# Designing a minibinder for a Digenea CS domain-containing protein

The target is a CS domain-containing protein from Digenea, or possibly one domain of it.

Target sequence: MASAGDAQIPNYGVDEMLKGKLRVIIAIKQLKTSTSFSVSRLIPQLKTTASNGEITFEPSDRGFFFEFVGKDDLKGKHYRMKVDGLPGLLDVRKCQCKLEDDAVHLILQKKNPSVSWLKEIGDNLPLVN

Starting binder: EDRYLFFLNADGNSVRVEARREDGRLRVERVSAENEAARALFRELGLEPDSVIPFDDVIRRVL

A model of the two together, with the target as the first chain:
Amino acid sequence: MASAGDAQIPNYGVDEMLKGKLRVIIAIKQLKTSTSFSVSRLIPQLKTTASNGEITFEPSDRGFFFEFVGKDDLKGKHYRMKVDGLPGLLDVRKCQCKLEDDAVHLILQKKNPSVSWLKEIGDNLPLVN
Amino acid sequence: EDRYLFFLNADGNSVRVEARREDGRLRVERVSAENEAARALFRELGLEPDSVIPFDDVIRRVL
């Protein structure tokens, strides 16, 4: 069991380089992705998932929960971030979790895209237990 | 505009960076750290005023 007490906070970066969004980049060294082909409503789709771990991403009105539990070559790696108290509201349904090699990009859509949050966030995301 | 603020948190060290975007690269304008050791560490990784860094290098090197 990878409990909250065993989880580590990953290395991460935060920027607003995408207009109207807050991007959280979470470093997961050796993260590998797998792309599968599927057909939904007769439309071909490509889906990308982590092949050496399980990712949970749950955005909320003013924060998010992120968890990675490694398997295979990343067995024993366990990262967890719970954020609450962001400066404004997220448009939860438009938030994305994009998987890259060695990293996860959380793309958080601001409900009010014209407001910058980084000046209010300071040097660290508002992590909670 | 093309001005960006971001911060990095790695191994308990935090740094704020003010930069200007140049075609997927960043020209660093200001680096602020609360800790001289952290500032020196990030400087060794290429985060110092007037340096130009591909953003992907920041991710791979610093994080």

All structures and binding changes here are computed, not measured, and reflect how a prediction model judges each variant's interface.

## The binder's first strand

Binder Y4 rests on target M17. Binder F7 pairs its backbone with target V14, and touches target Y12, V14, L118 and I121 through L125. Before we order Y4E with F7V, should we expect them to hurt binding?

Prediction: No, they help, and this design becomes the parent sequence. Binder E4 still meets target M17, while V7 keeps only the backbone pairing and contact with target D123. The large ring seems dispensable, though the contacts do not explain the gain.

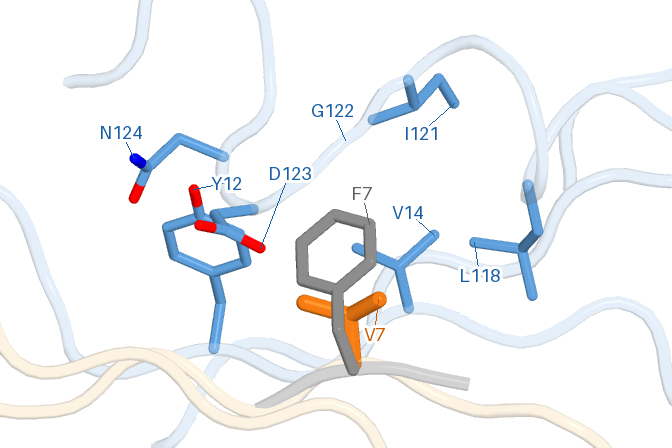
F7V, with the old side chain gray, the new one orange, and target residues including V14, L118 and D123 blue. In every panel, a dashed line is a polar contact in that particular model; a bond that most other predictions lack is treated as absent in the text.

Further along, binder N9 pairs with the backbone of target Y12 and hydrogen-bonds to target N124. Is N9H, together with V7Y beside target V14 and D123, bad news for predicted binding?

Prediction: No, it is good news, and both carry forward. Binder Y7 reaches target L118 and G122, while H9 hydrogen-bonds to target Y12 and the G122 backbone. Binder S14 and R16 lose contacts, but polar rings may suit this mixture of hydrophobic surface and exposed backbone.

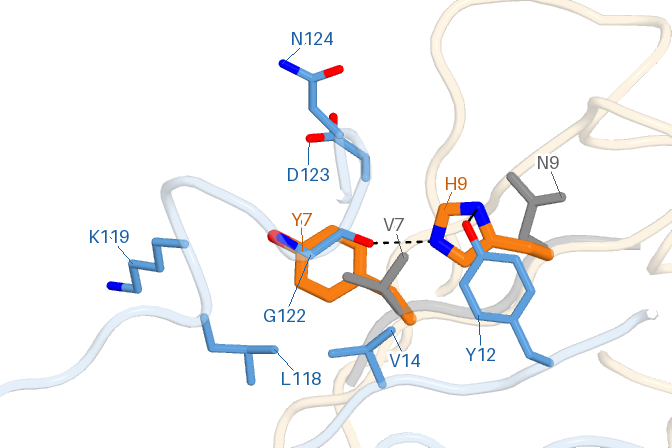
V7Y and N9H beside target Y12, V14, L118 and G122.

Binder H9 now holds those hydrogen bonds, and binder F55 leans on target M17. Does H9M with F55Y gain or lose modelled affinity?

Prediction: It loses affinity. Binder Y55 adds a hydrogen bond to target D15, but M9 retains only backbone pairing and packing with target Y12. Methionine cannot replace histidine's polar bonds, which may contribute.

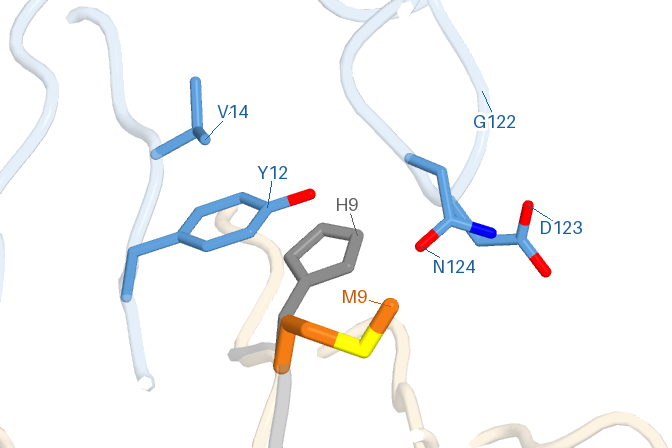
H9M near target Y12, G122 and D123.

## The binder's helix and tail

Binder I59 lies against target I25 and A27, and binder R60 forms a salt bridge with target D102. Would I59L with R60K hurt the predicted grip?

Prediction: Yes, it would weaken. Binder L59 keeps the same neighbours, but K60 finds no steady partner, and binder H9 loses a hydrogen bond to target Y12. Lysine keeps the charge yet may lack the reach for that salt bridge.

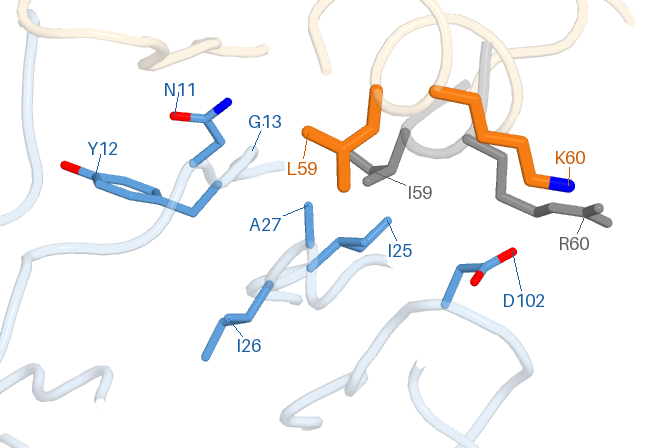
I59L and R60K with target I25, A27 and D102.

Binder E34 has no lasting contact, while binder L63 touches target N11 and Y12. After E34Y and L63M, how well should this design bind?

Prediction: Probably less well than before. Binder Y34 only grazes target D123, and M63 keeps leucine's partners. Binder H9 again loses a hydrogen bond to target Y12, but the cause is unclear.

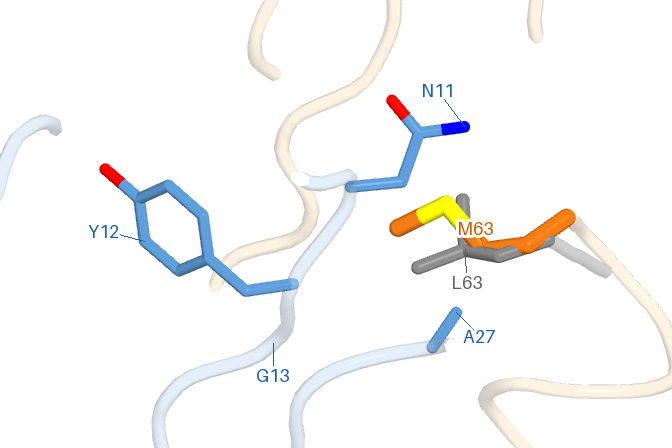
L63M beside target N11, Y12, G13 and A27.

## The target's helix and the loop around its N11

Binder L5 sits against target L118 and K119, and binder A10 against target N11. Do L5F and A10K make the modelled binder stickier?

Prediction: Yes, stickier, and both join the parent sequence. Their partners stay the same, while binder Y7 gains hydrogen bonds to the backbone of target G122 and D123. The benefit may therefore be indirect, and it comes despite lost contacts at binder F6 and H9.

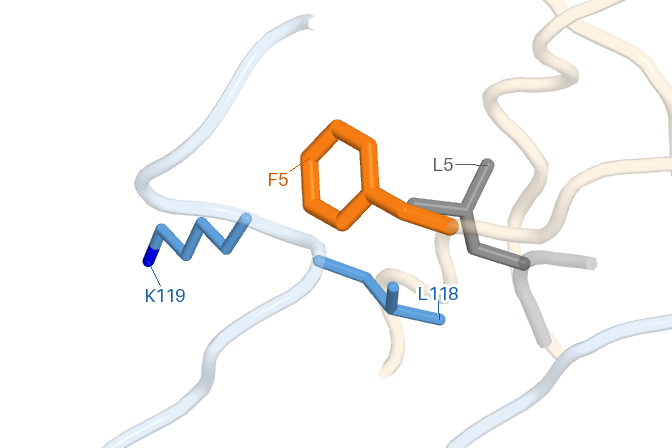
L5F against target L118 and K119.

Binder Y7 now touches target L118 and G122 through N124, and H9 touches target I9 and Y12. Before ordering Y7V with H9N, should we expect binding to suffer?

Prediction: No, the pair is essentially neutral, and the parent sequence stays. Binder V7 keeps only its backbone pairing, but N9 hydrogen-bonds to target N124 and binder S14 to target D123, perhaps compensating.

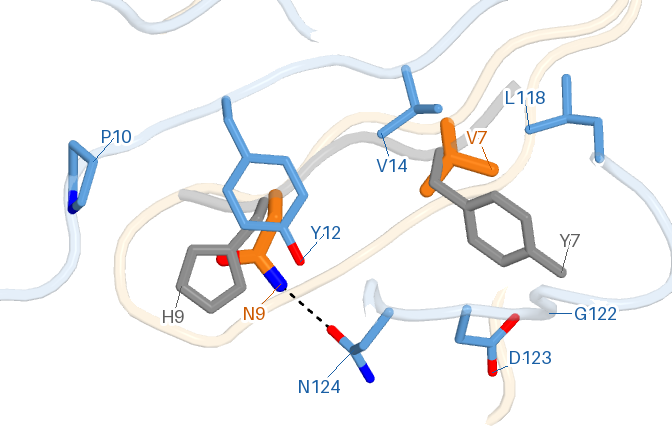
Y7V and H9N with target Y12, V14, D123 and N124.

Binder K10 meets target N11, and F55 covers target D15 and M17. Is K10F with F55H bad news for computed binding?

Prediction: Neither good nor bad, so neither is kept. Binder F10 still meets target N11, and H55 keeps target M17 while leaving D15. Neither lysine's charge nor that D15 contact appears essential.

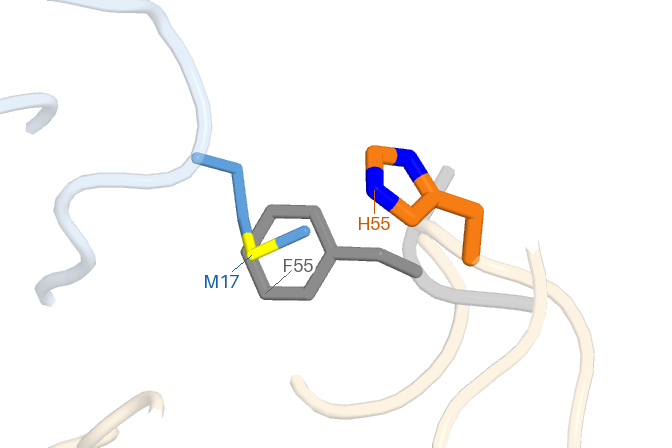
F55H beside target M17, with the old binder overlaid on the new pose.

Binder K10 touches target N11, and binder D11 makes a backbone hydrogen bond to it. Does K10H with D11E gain or lose predicted affinity?

Prediction: It loses affinity. Binder E11 keeps the backbone bond and H10 adds a hydrogen bond to target N11, so the contacts leave this loss unexplained.

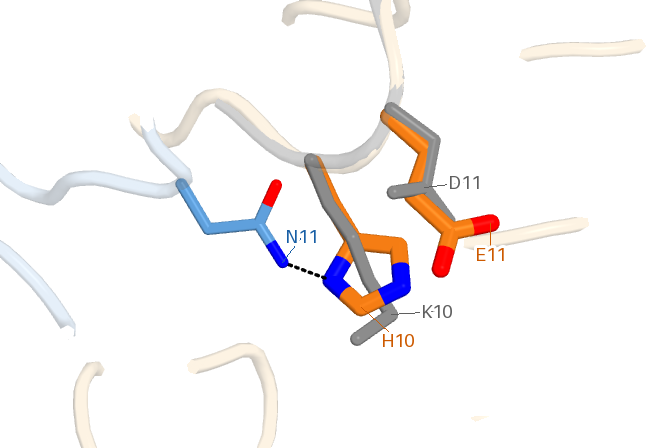
K10H and D11E around target N11.

## The binder's strands facing target L118 through N124

Binder E1 has no steady partner, whereas R16 hydrogen-bonds to the backbone of target L118. Would E1Y with R16M loosen the modelled grip?

Prediction: Yes, binding would weaken. Binder Y1 stays unengaged and M16 settles against target G122. Binder Y7 loses its hydrogen bond to that glycine, suggesting that methionine disturbs its neighbour.

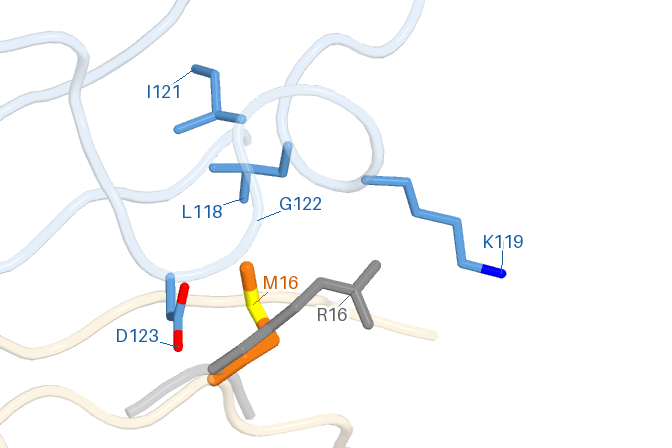
R16M near target L118, G122 and D123.

Binder F5 covers target L118 and K119, and Y7 hydrogen-bonds to target G122 and D123. After F5E and Y7A, how well should the design bind?

Prediction: Probably about as well as before, so the parent sequence stands. Binder A7 keeps only its backbone pairing, but E5 forms a salt bridge with target K119, which may offset the missing ring.

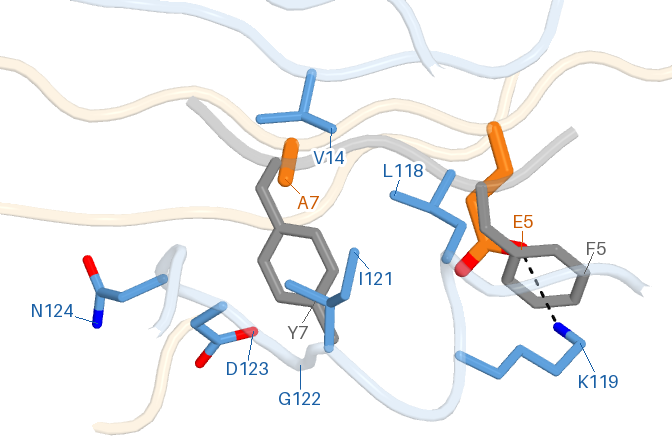
F5E and Y7A with target V14, L118, K119 and G122.

Binder H9 contacts target I9 and Y12, and R16 holds the backbone of target L118. Are H9N and R16H expected to make the binder stickier?

Prediction: No, less sticky. Binder N9 keeps target Y12, and H16 engages target G122 and D123. Binder Y7 loses its hydrogen bonds to both, so histidine may compete for that loop.

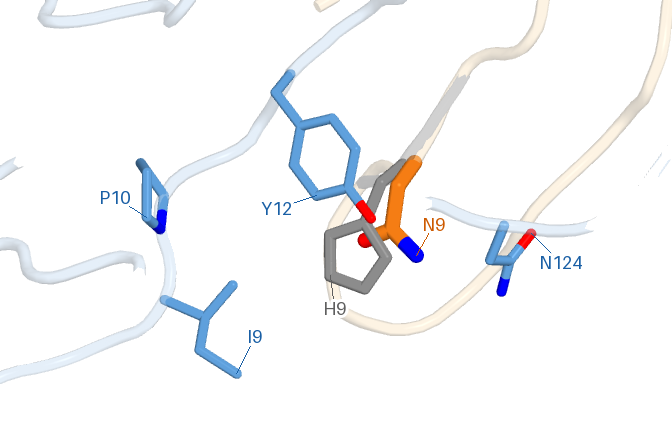
H9N among target I9, P10, Y12 and N124.

Binder F5 and R16 both contact target L118, and F5 also meets target K119. Before F5L with R16V goes on the order sheet, does it hurt predicted binding?

Prediction: No, it helps, giving a new parent sequence. Binder L5 keeps the same partners and V16 touches target D123. Binder Y7 gains target I121 and a hydrogen bond to the target L118 backbone. Compact valine may leave tyrosine room that arginine, methionine and histidine do not, though its effect is not isolated.

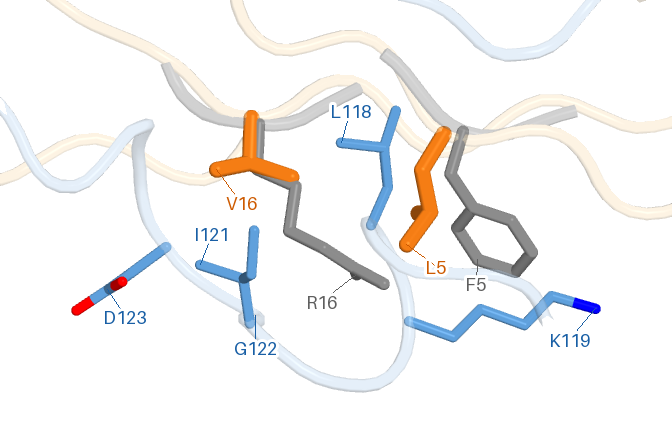
F5L and R16V beside target L118, K119, I121 and D123.

## Both ends of the target's paired strand

Binder E4 rests on target M17. Binder V62 nestles against target N11, Y12 and G13, with a backbone hydrogen bond to N11. Is E4D with V62I bad news for modelled binding?

Prediction: Yes, very bad news. Binder D4 scarcely reaches target M17, I62 trades target G13 for A27, and binder Y7 loses target L118 and I121. Less reach at one end and more bulk at the other may shift the binder.

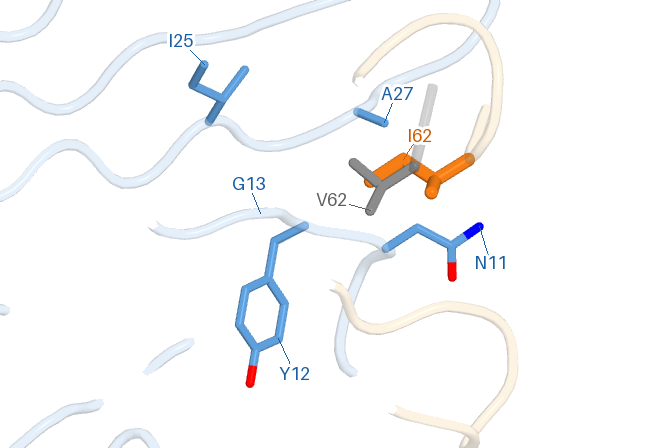
V62I with target N11, Y12, G13 and A27.

Binder K10 lies against target N11, while R21 just brushes target M17. Does K10S with R21I gain or lose computed affinity?

Prediction: It loses a great deal. Binder S10 hydrogen-bonds to target N11 and I21 meets target M17, but binder I59 leaves target G13 and V14, and Y7 leaves target I121. The new contacts may come at the expense of the wider fit.

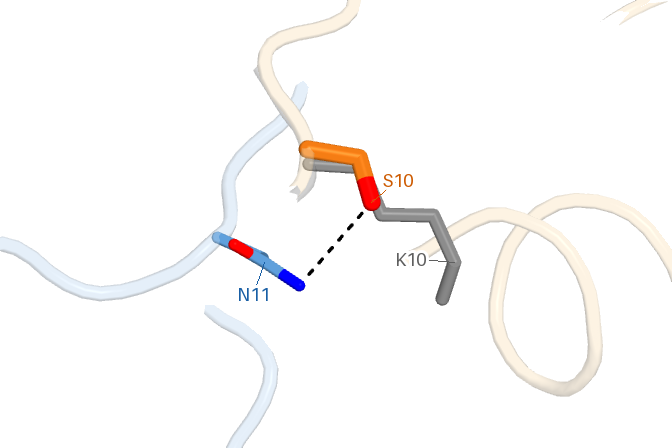
K10S next to target N11.

Binder Y7 hydrogen-bonds to target L118, G122 and D123, and V62 sits on target N11 through G13. Would Y7S with V62I hurt the expected grip?

Prediction: Yes, it would weaken. Binder S7 keeps only its backbone pairing, I62 loses steady contact, and I59 leaves target G13 through D15. Since other designs tolerate small residues at binder position 7, isoleucine is the likelier cause.

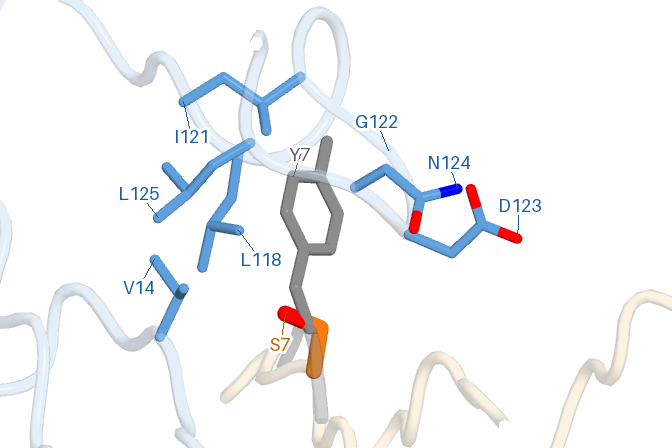
Y7S facing target V14, L118, G122 and D123.

## What the target wants from a binder

The best design is the one made by F5L and R16V. It differs from the start by Y4E, F7Y, N9H, A10K and R16V, and is predicted to bind far better, with a confidently modelled interface.

Final sequence: EDRELFYLHKDGNSVVVEARREDGRLRVERVSAENEAARALFRELGLEPDSVIPFDDVIRRVL

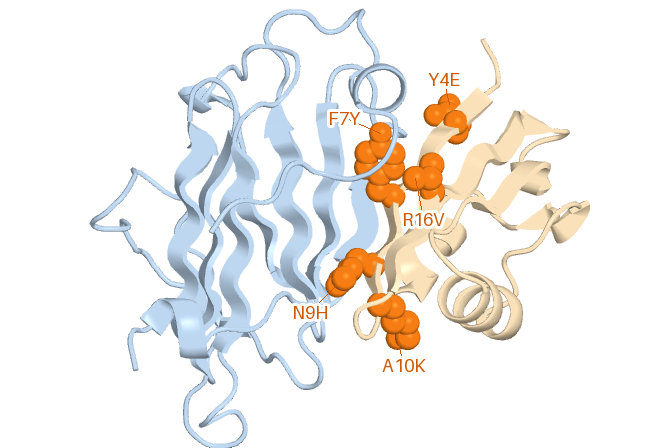
The final complex, with the target pale blue, the binder pale orange, and side chains differing from the start as orange spheres.

The predictions favor a binder strand whose positions 7 and 9 pair with the backbone of target V14 and Y12, a pairing that survives every substitution there. In the best design, binder Y7 also hydrogen-bonds to the backbone of target L118, G122 and D123, with histidine at 9 and a compact valine at 16 nearby. Smaller residues at 7 can be tolerated alongside other mutations.

They also favor binder E4 and F55 against target M17, and I59 and V62 against the target's sheet. Binder position 5 accepts a hydrophobic residue or a glutamate facing target K119, and position 10 accepts lysine or phenylalanine.

Mutations to avoid, each judged only in a pair, include methionine or histidine at binder position 16, K10S with R21I, and the seemingly mild E4D, V62I, D11E and I59L with R60K. Against this target, similar chemistry does not guarantee similar predicted binding.